# Tuning a nanobody against a bacterial pathogenicity locus protein

The target is a protein annotated as "pathogenicity locus" from the Terrabacteria group, possibly just one domain of it: MKSDLQVIPGIGKNMAQHLINAGYPTVESLKKQDPEEIYLKDCVNMGEKVDRCALYVYRLAVHYANHDGVLPQDKQNWWDWKDN

The starting binder is a nanobody (VHH): QVKLEESGGGSVQAGGSLRLSCAASGHIDDGYYMGWFRQVPGKEREGVARIAAVDSDTWYADSVRDRFTISQDNAKNTVYLQMNSLKLEDTAIYYCTLGYEPFGRRESDYDVWGQGTQVTVSS

Structure prediction before any mutation:
Amino acid sequence: MKSDLQVIPGIGKNMAQHLINAGYPTVESLKKQDPEEIYLKDCVNMGEKVDRCALYVYRLAVHYANHDGVLPQDKQNWWDWKDN
Amino acid sequence: QVKLEESGGGSVQAGGSLRLSCAASGHIDDGYYMGWFRQVPGKEREGVARIAAVDSDTWYADSVRDRFTISQDNAKNTVYLQMNSLKLEDTAIYYCTLGYEPFGRRESDYDVWGQGTQVTVSS
């Protein structure tokens, strides 16, 4: 079954598989979720620290899911969601 | 279109240090990773270290952790690999790489490769 996760900017095949394995198989499953919790589950599944940039992608992904695919004008790319 | 230029390889005795450099030129988007793979002749390439341009987050292979340090100068799109406490098994051709995959651990996750620079560690 092909996941709809790859419609999200910054989510390719590898990242989509990480989300599926962490229990988030669809864009719908990301609604109202905590990106920090998603990141932690990804790290647990991998058995190691996942790259922090994945957290930035998960912040974008949750916002995307919560807002019907609409992202802030100044945060259209996943690197715009980095820590300040 | 993007080109990587490596430097700093050479020969050193075990326990010694070397510093590799890699400069990227051409059009590069902000969300890139740079890093190093190495290859012993007759074996598969293996990842050594990687750094994210965005926030300097790093990854190291277990075999080099605590001995190698990767760093970057984003103004020059340049990464450095400081290799300390070198061992005979660190002898290999080191390839600079650039890619955009956040989980880039495999060769296929990197789009651009340097020509390679030889590092030889002797006893």
């Amino acid at each position: 079954m092909k996941s709809d996760l790859q419609v999200i900017p910054g989510i390719g095949k590898n990242m989509a598989q990480h989300l599926i394995n962490a229990g988030y198989p669809t864009v719908e499953s990301l609604k109202k979720q905590d990106p920090e919790e998603i990141y932690l589950k990804d790290c647990v599944n991998m058995g190691e620290k996942v790259d922090r940039c994945a957290l930035y992608v998960y912040r974008l992904a949750v916002h995307y899911a919560n807002h019907d695919g609409v992202l802030p004008q100044d945060k259209q790319n996943w690197w715009d969601w980095k820590d300040n | 279109q993007v080109k990587l230029e490596e430097s700093g390889g050479g020969s050193v005795q075990a326990g010694g240090s070397l510093r590799l450099s890699c400069a990227a030129s051409g059009h590069i988007d902000d969300g890139y990773y740079m890093g190093w793979f190495r290859q012993v002749p007759g074996k598969e390439r293996e990842g050594v270290a990687r750094i994210a341009a965005v926030d300097s987050d790093t990854w190291y292979a277990d075999s080099v952790r605590d001995r190698f340090t990767i760093s970057q100068d984003n103004a020059k799109n340049t990464v450095y690999l400081q290799m300390n406490s070198l061992k005979l098994e660190d002898t290999a051709i080191y390839y600079c790489t650039l890619g955009y995959e956040p989980f880039g651990r495999r060769e296929s996750d990197y789009d651009v490769w340097g020509q390679g620079t030889q590092v030889t560690v002797s006893s």

The site on the target combines helical residues (N14, M15, H18, M46, R52, C53, A54, Y56, V57, W78 and W79) with loop residues (E48 through D51, and K82). Numbering is sequential along each chain, without an antibody numbering scheme.

Both the structures and the effects of mutations come from computer prediction, not from measurement. Every mutation is in the nanobody, and each variant is compared with its parent, the best design up to that point.

## 1. Positions 50 and 103

The first variant changes R to K at position 50 in CDR2 and F to Q at position 103 in CDR3. The starting design has no reliable docked position, so the old residues' contacts are unknown.

The variant is predicted to bind far more tightly and becomes the parent. K50 forms a salt bridge with the target's D51. Q103 lies against target M15, H18 and V50 and hydrogen bonds with D51 through backbone atoms. Both residues plausibly anchor the nanobody around this aspartate, though their contributions cannot be separated.

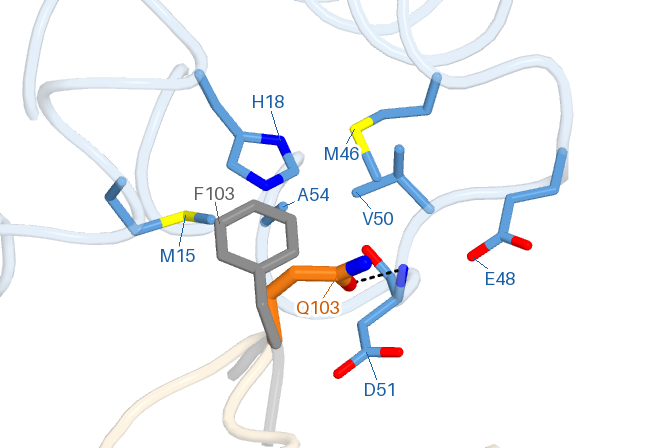
F to Q at position 103, with the old side chain in gray, the new one in orange and target residues, including M15, H18, V50 and D51, in blue. Only one of the repeated predictions is pictured each time, with dashes for its possible hydrogen bonds; the text goes by what most predictions agree on, which may be fewer bonds.

## 2. Positions 29 and 50

Next come D to W at position 29 in CDR1 and K to R at position 50. D29 rests on target W79, while K50 pairs with target D51.

Predicted binding is much weaker, and the complex loses its defined arrangement. Arginine keeps the charge, but its broader tip may fit poorly beside D51. The bulky tryptophan could also be responsible.

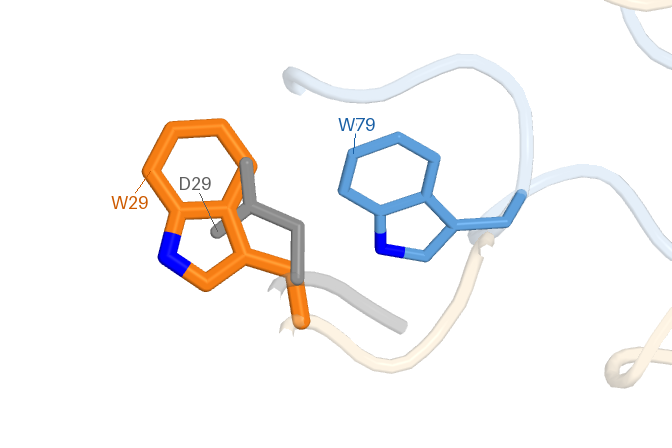
D to W at position 29, beside target W79.

## 3. Positions 30 and 109

This variant combines D to M at position 30 in CDR1 with D to S at position 109 in CDR3. D30 sits against target W79, and D109 hydrogen bonds to target N14.

The pair is expected to hurt. M30 still meets W79, but S109 has no lasting contact, and the nanobody's R106 also lets go of N14. Weaker attachment to that asparagine is a likely cause.

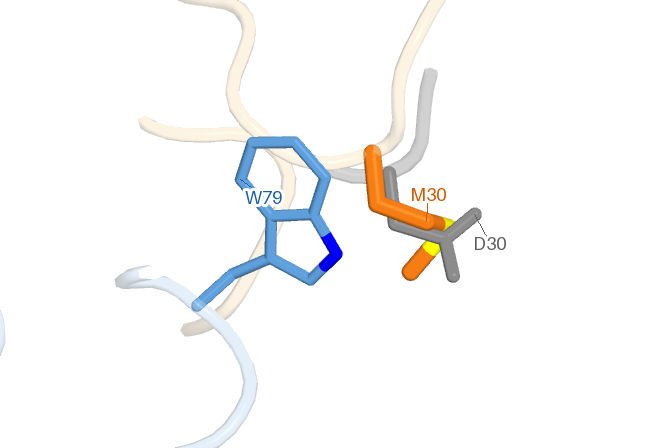
D to M at position 30, beside target W79.

## 4. Positions 29 and 55

Here the mutations are D to L at position 29, which contacts target W79, and D to I at position 55 in CDR2, which leans on and hydrogen bonds to target Y56.

The variant is predicted to bind far more weakly, with no dependable docking. Isoleucine's side chain cannot hydrogen bond to the tyrosine, which may account for part of the drop.

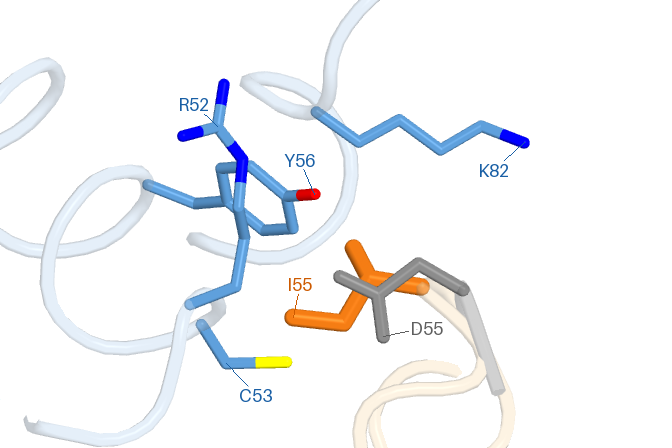
D to I at position 55, laid onto the parent's pose near target R52, C53, Y56 and K82.

## 5. Positions 33 and 100

Two tyrosines change: Y to R at position 33 in CDR1 and Y to I at position 100 in CDR3. Y33 hydrogen bonds to target D51 and presses against D51 and C53. Y100 only grazes target W78.

These mutations are expected to hurt badly. R33 makes a salt bridge with D51, and I100 still grazes W78. Despite some gains elsewhere, the nanobody's Q103 loses its contact with target V50 and a backbone bond to D51, and its R106 releases target N14. The new charge pair apparently cannot make up for the disturbed fit.

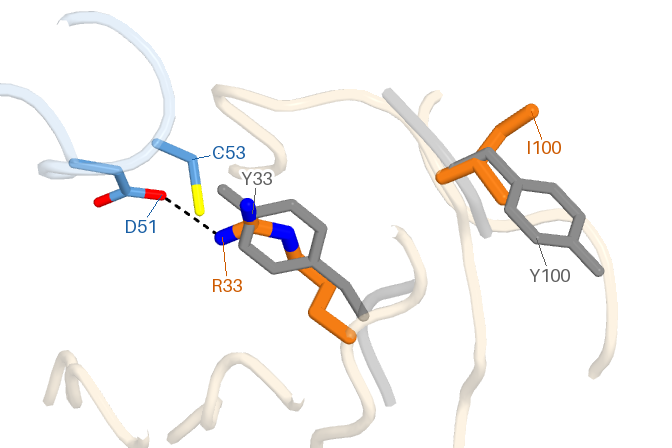
Y to R at position 33 and Y to I at position 100, with target D51 and C53.

## 6. Positions 33 and 54

Y to R at position 33 now accompanies V to Y at position 54 in CDR2. Y33 contacts target D51 and C53, and V54 nestles among target Y56, W78 and K82.

Modelled binding falls sharply, leaving no clear placement. Tyrosine may be too large for the valine's space, but R33 appears in both this variant and the last, so it is equally suspect.

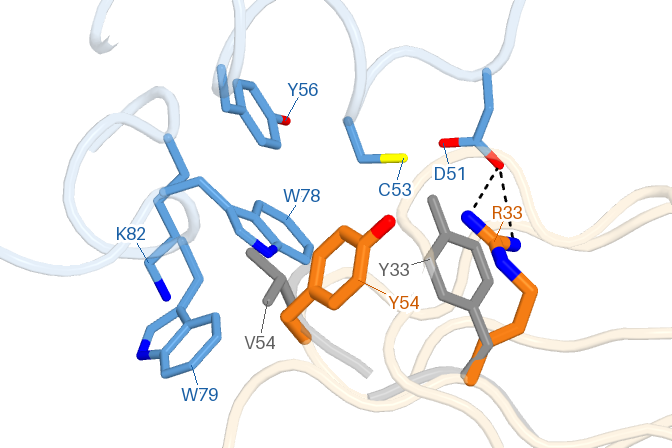
V to Y at position 54 and Y to R at position 33, with target D51, C53, Y56, W78 and K82.

## 7. Positions 106 and 109

In CDR3, the changes are R to E at position 106 and D to S at position 109. Both old residues hydrogen bond to target N14.

The variant is predicted to bind more weakly. Neither replacement holds on to the target, although the nanobody's R105 gains a salt bridge with target E48. As in variant 3, the result suggests that the bonds to N14 are useful.

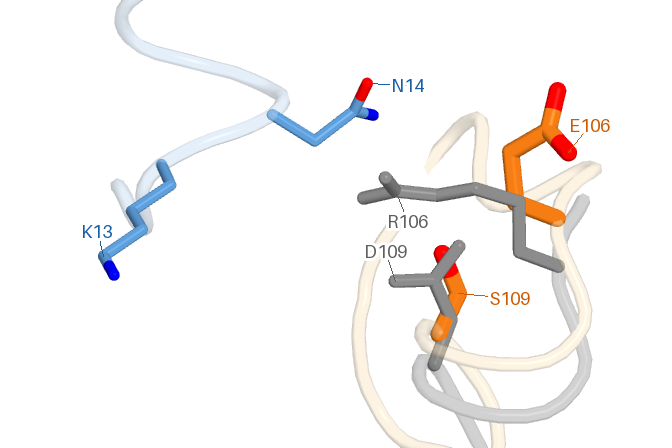
R to E at position 106 and D to S at position 109, near target K13 and N14.

## 8. Positions 103 and 104

This variant makes Q to F at position 103 and G to S at position 104. Q103 contacts target M15, H18 and V50 and bonds to D51. G104 brushes target N14 and D51.

The combination is expected to hurt. F103 keeps the packing and adds target A54, but the hydrogen bonds to D51 disappear, and S104 merely skims that residue. Extra nonpolar contact seems a poor trade for the polar anchor.

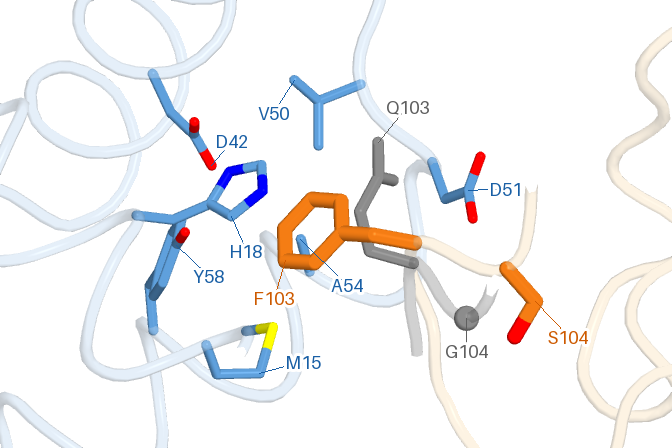
Q to F at position 103 and G to S at position 104, with target M15, H18, V50, D51 and A54.

## 9. Positions 50 and 101

Two charge-preserving swaps follow: K to R at position 50, the partner of target D51, and E to D at position 101 in CDR3. E101 lies against target N14 and hydrogen bonds to it, including to its backbone.

Binding is predicted to be much weaker, and the docking becomes uncertain. The shorter aspartate may not reach N14. R50 also recurs from variant 2, hinting that shape matters there as well as charge.

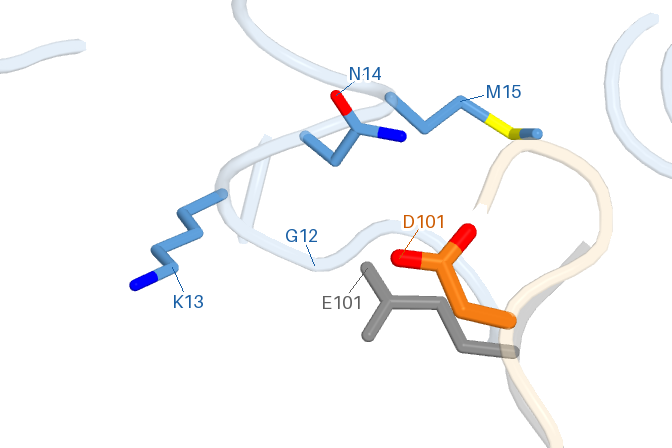
E to D at position 101, near target K13, N14 and M15.

## 10. Positions 31 and 33

CDR1 receives G to R at position 31 and Y to M at position 33. G31 sits at the edge of target W78 and W79, while Y33 contacts target D51 and C53.

A large loss of binding is expected, and no reliable complex emerges. Methionine lacks the hydroxyl that can bond to D51, and arginine may crowd the tryptophans.

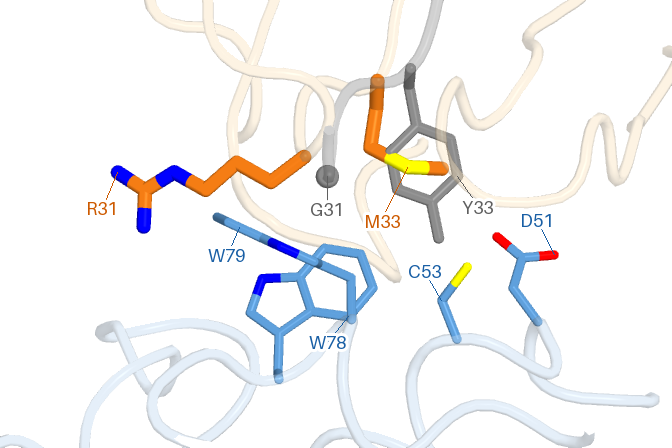
Y to M at position 33 and G to R at position 31, with target D51, C53, W78 and W79.

## 11. Positions 52 and 106

The next pair is A to P at position 52 in CDR2 and R to S at position 106. A52 lightly touches target C53, and R106 bonds to target N14.

The variant is predicted to bind far more weakly and has no settled orientation. Proline may distort CDR2, while serine is probably too short to reach N14.

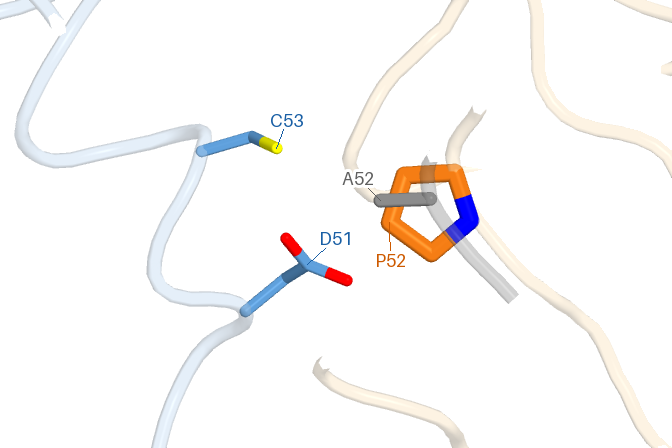
A to P at position 52, near target D51 and C53.

## 12. Positions 31 and 100

Here G to Y at position 31 joins Y to P at position 100. Both old residues make only glancing contact with target W78, and G31 also with W79.

The mutations are expected to hurt greatly, and the docking is again unresolved. Such faint contacts do not explain the result. Replacing a glycine and adding a proline could both alter loop shape.

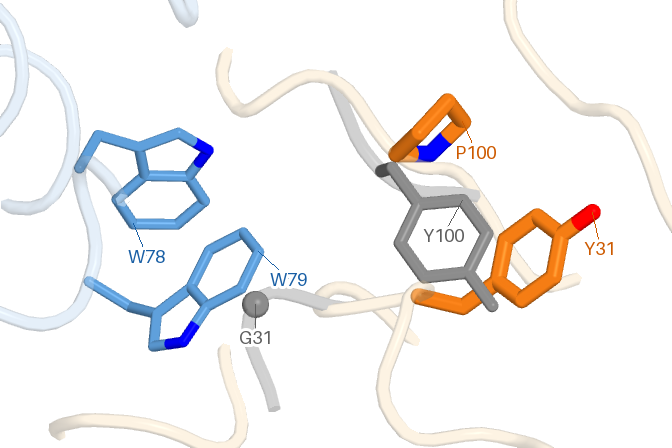
G to Y at position 31 and Y to P at position 100, laid onto the parent's pose near target W78 and W79.

## 13. Positions 54 and 103

This variant pairs V to I at position 54 with Q to F at position 103. V54 contacts target Y56, W78 and K82, and Q103 links the target's M15, H18 and V50 patch to D51.

Predicted binding drops steeply. I54 keeps K82 but trades Y56 and W78 for W79. F103 packs widely, yet neither it nor the nanobody's Y33 hydrogen bonds to D51, and its R106 loses target N14. The drop exceeds that in variant 8, suggesting that even one extra carbon at position 54 may shift the fit.

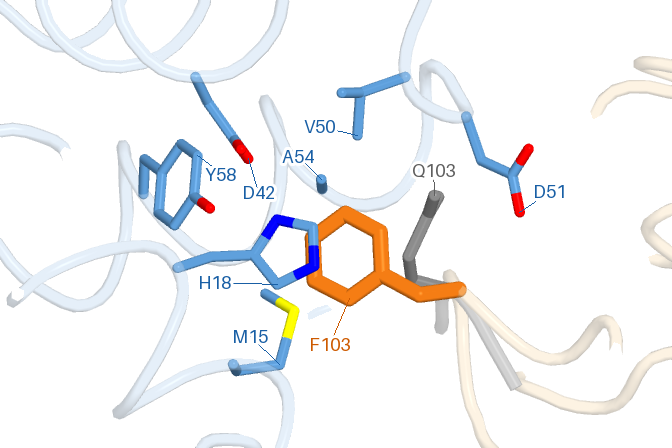
Q to F at position 103, with target M15, H18, V50, D51 and A54.

## 14. Positions 30 and 55

Two aspartates are replaced: D to H at position 30, against target W79, and D to H at position 55, bonded to target Y56.

The variant is expected to bind much more weakly, with no trustworthy placement. Together with variant 4, this suggests that Y56 prefers a small acidic partner, although neither variant changes position 55 alone.

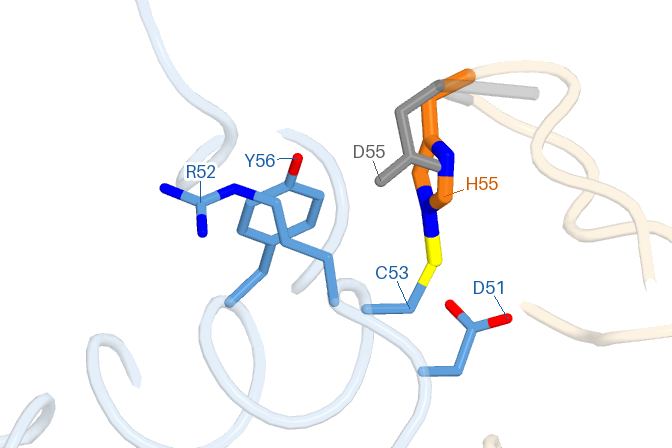
D to H at position 55, near target D51, R52, C53 and Y56.

## 15. Positions 56 and 102

The mutations are S to G at position 56 in CDR2 and P to F at position 102 in CDR3. S56 makes no consistent contact, while P102 rests on target C53 and W78.

This variant is predicted to bind more tightly and becomes the parent. G56 stays clear of the target, but F102 extends the packing to target M15 and V57. The nanobody's V54, Q103 and R105 gain polar links to target K82, K49 and E48, respectively, while its D29, Y33 and R106 each lose a contact. Filling a nonpolar patch probably helps, and glycine may let CDR2 adjust.

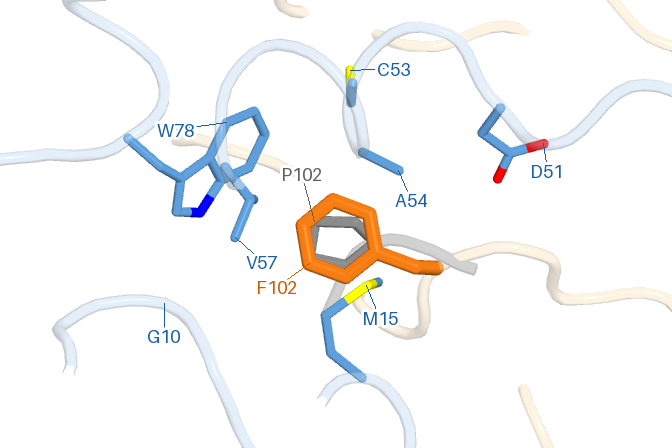
P to F at position 102, with target M15, C53, A54, V57 and W78.

## 16. Positions 33 and 102

The new parent receives Y to G at position 33 and F to L at position 102. Y33 touches and bonds to target D51, and F102 covers target M15, C53, V57 and W78.

The pair is expected to hurt. G33 loses touch with the target. L102 keeps M15 and W78 and adds a backbone bond to target N14, but gives up C53 and V57. The nanobody's Q103 also loses bonds to target K49 and D51. Removing the tyrosine is a plausible cause, though leucine may contribute.

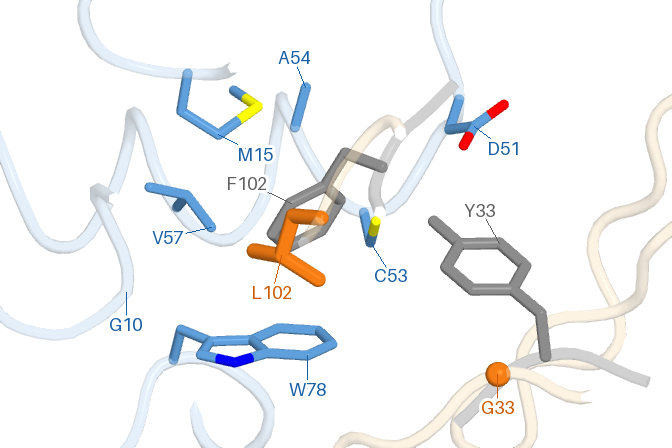
F to L at position 102 and Y to G at position 33, with target M15, D51, C53, V57 and W78.

## 17. Positions 30 and 102

This variant takes D to L at position 30, which contacts target W79, and F to V at position 102, which contacts target M15, C53, V57 and W78.

It is predicted to bind more tightly and is carried forward. L30 offers W79 a nonpolar partner, and V102 exchanges V57 for A54 while keeping the rest. The nanobody's Y33 regains target C53, and its Q103 packs against target M15 and D51, although the bonds to target K82 and K49 gained in variant 15 disappear. Valine may let the loops settle closer, but the gain could come from either mutation.

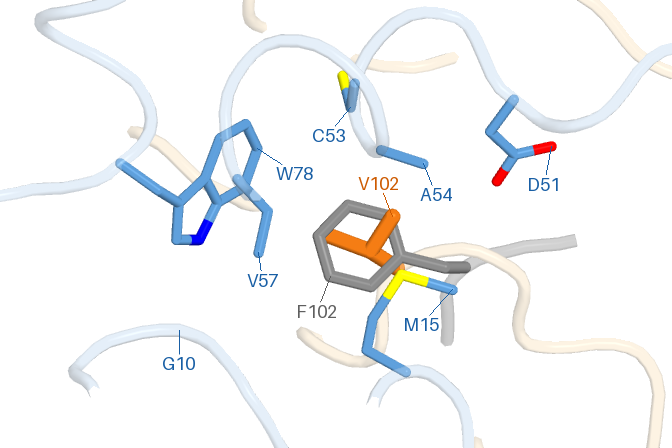
F to V at position 102, with target M15, C53, A54, V57 and W78.

## What this target wants

Variant 17 is the best design overall: QVKLEESGGGSVQAGGSLRLSCAASGHIDLGYYMGWFRQVPGKEREGVAKIAAVDGDTWYADSVRDRFTISQDNAKNTVYLQMNSLKLEDTAIYYCTLGYEVQGRRESDYDVWGQGTQVTVSS

It carries L30, K50, G56, V102 and Q103, has a confidently modelled interface, and is predicted to bind far more tightly than the starting nanobody.

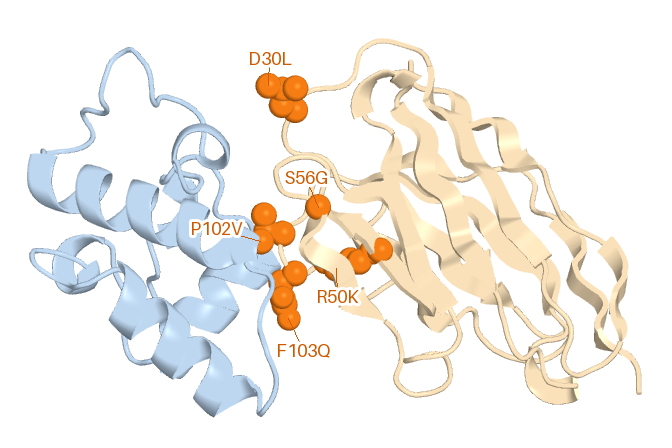
The final complex, with the target in pale blue, the binder in pale orange and side chains that differ from the start as orange spheres.

The predictions favor a polar cluster around target D51: lysine at nanobody position 50, tyrosine at 33 and glutamine at 103, joined in the final model by a salt bridge from R105. They also favor polar partners on either side, with the nanobody's D55 bonding to target Y56 and its R106 and D109 to target N14. The nanobody's D57 sits near the like-charged D51, but pairs with target K49 and bonds to the backbone of target R52.

The target's nonpolar surface suits hydrophobic side chains. Valine or phenylalanine at nanobody position 102 covers target M15, C53 and W78. Valine at 54 fits among target Y56, W78, W79 and K82, and leucine at 30 rests on W79.

The predictions argue against arginine at nanobody position 50, phenylalanine at 103, larger residues at 31 or 54, proline at 52 or 100, and replacing Y33, D55 or the partners of target N14. Because every variant changes two residues, these warnings are strongest where the same pattern recurs.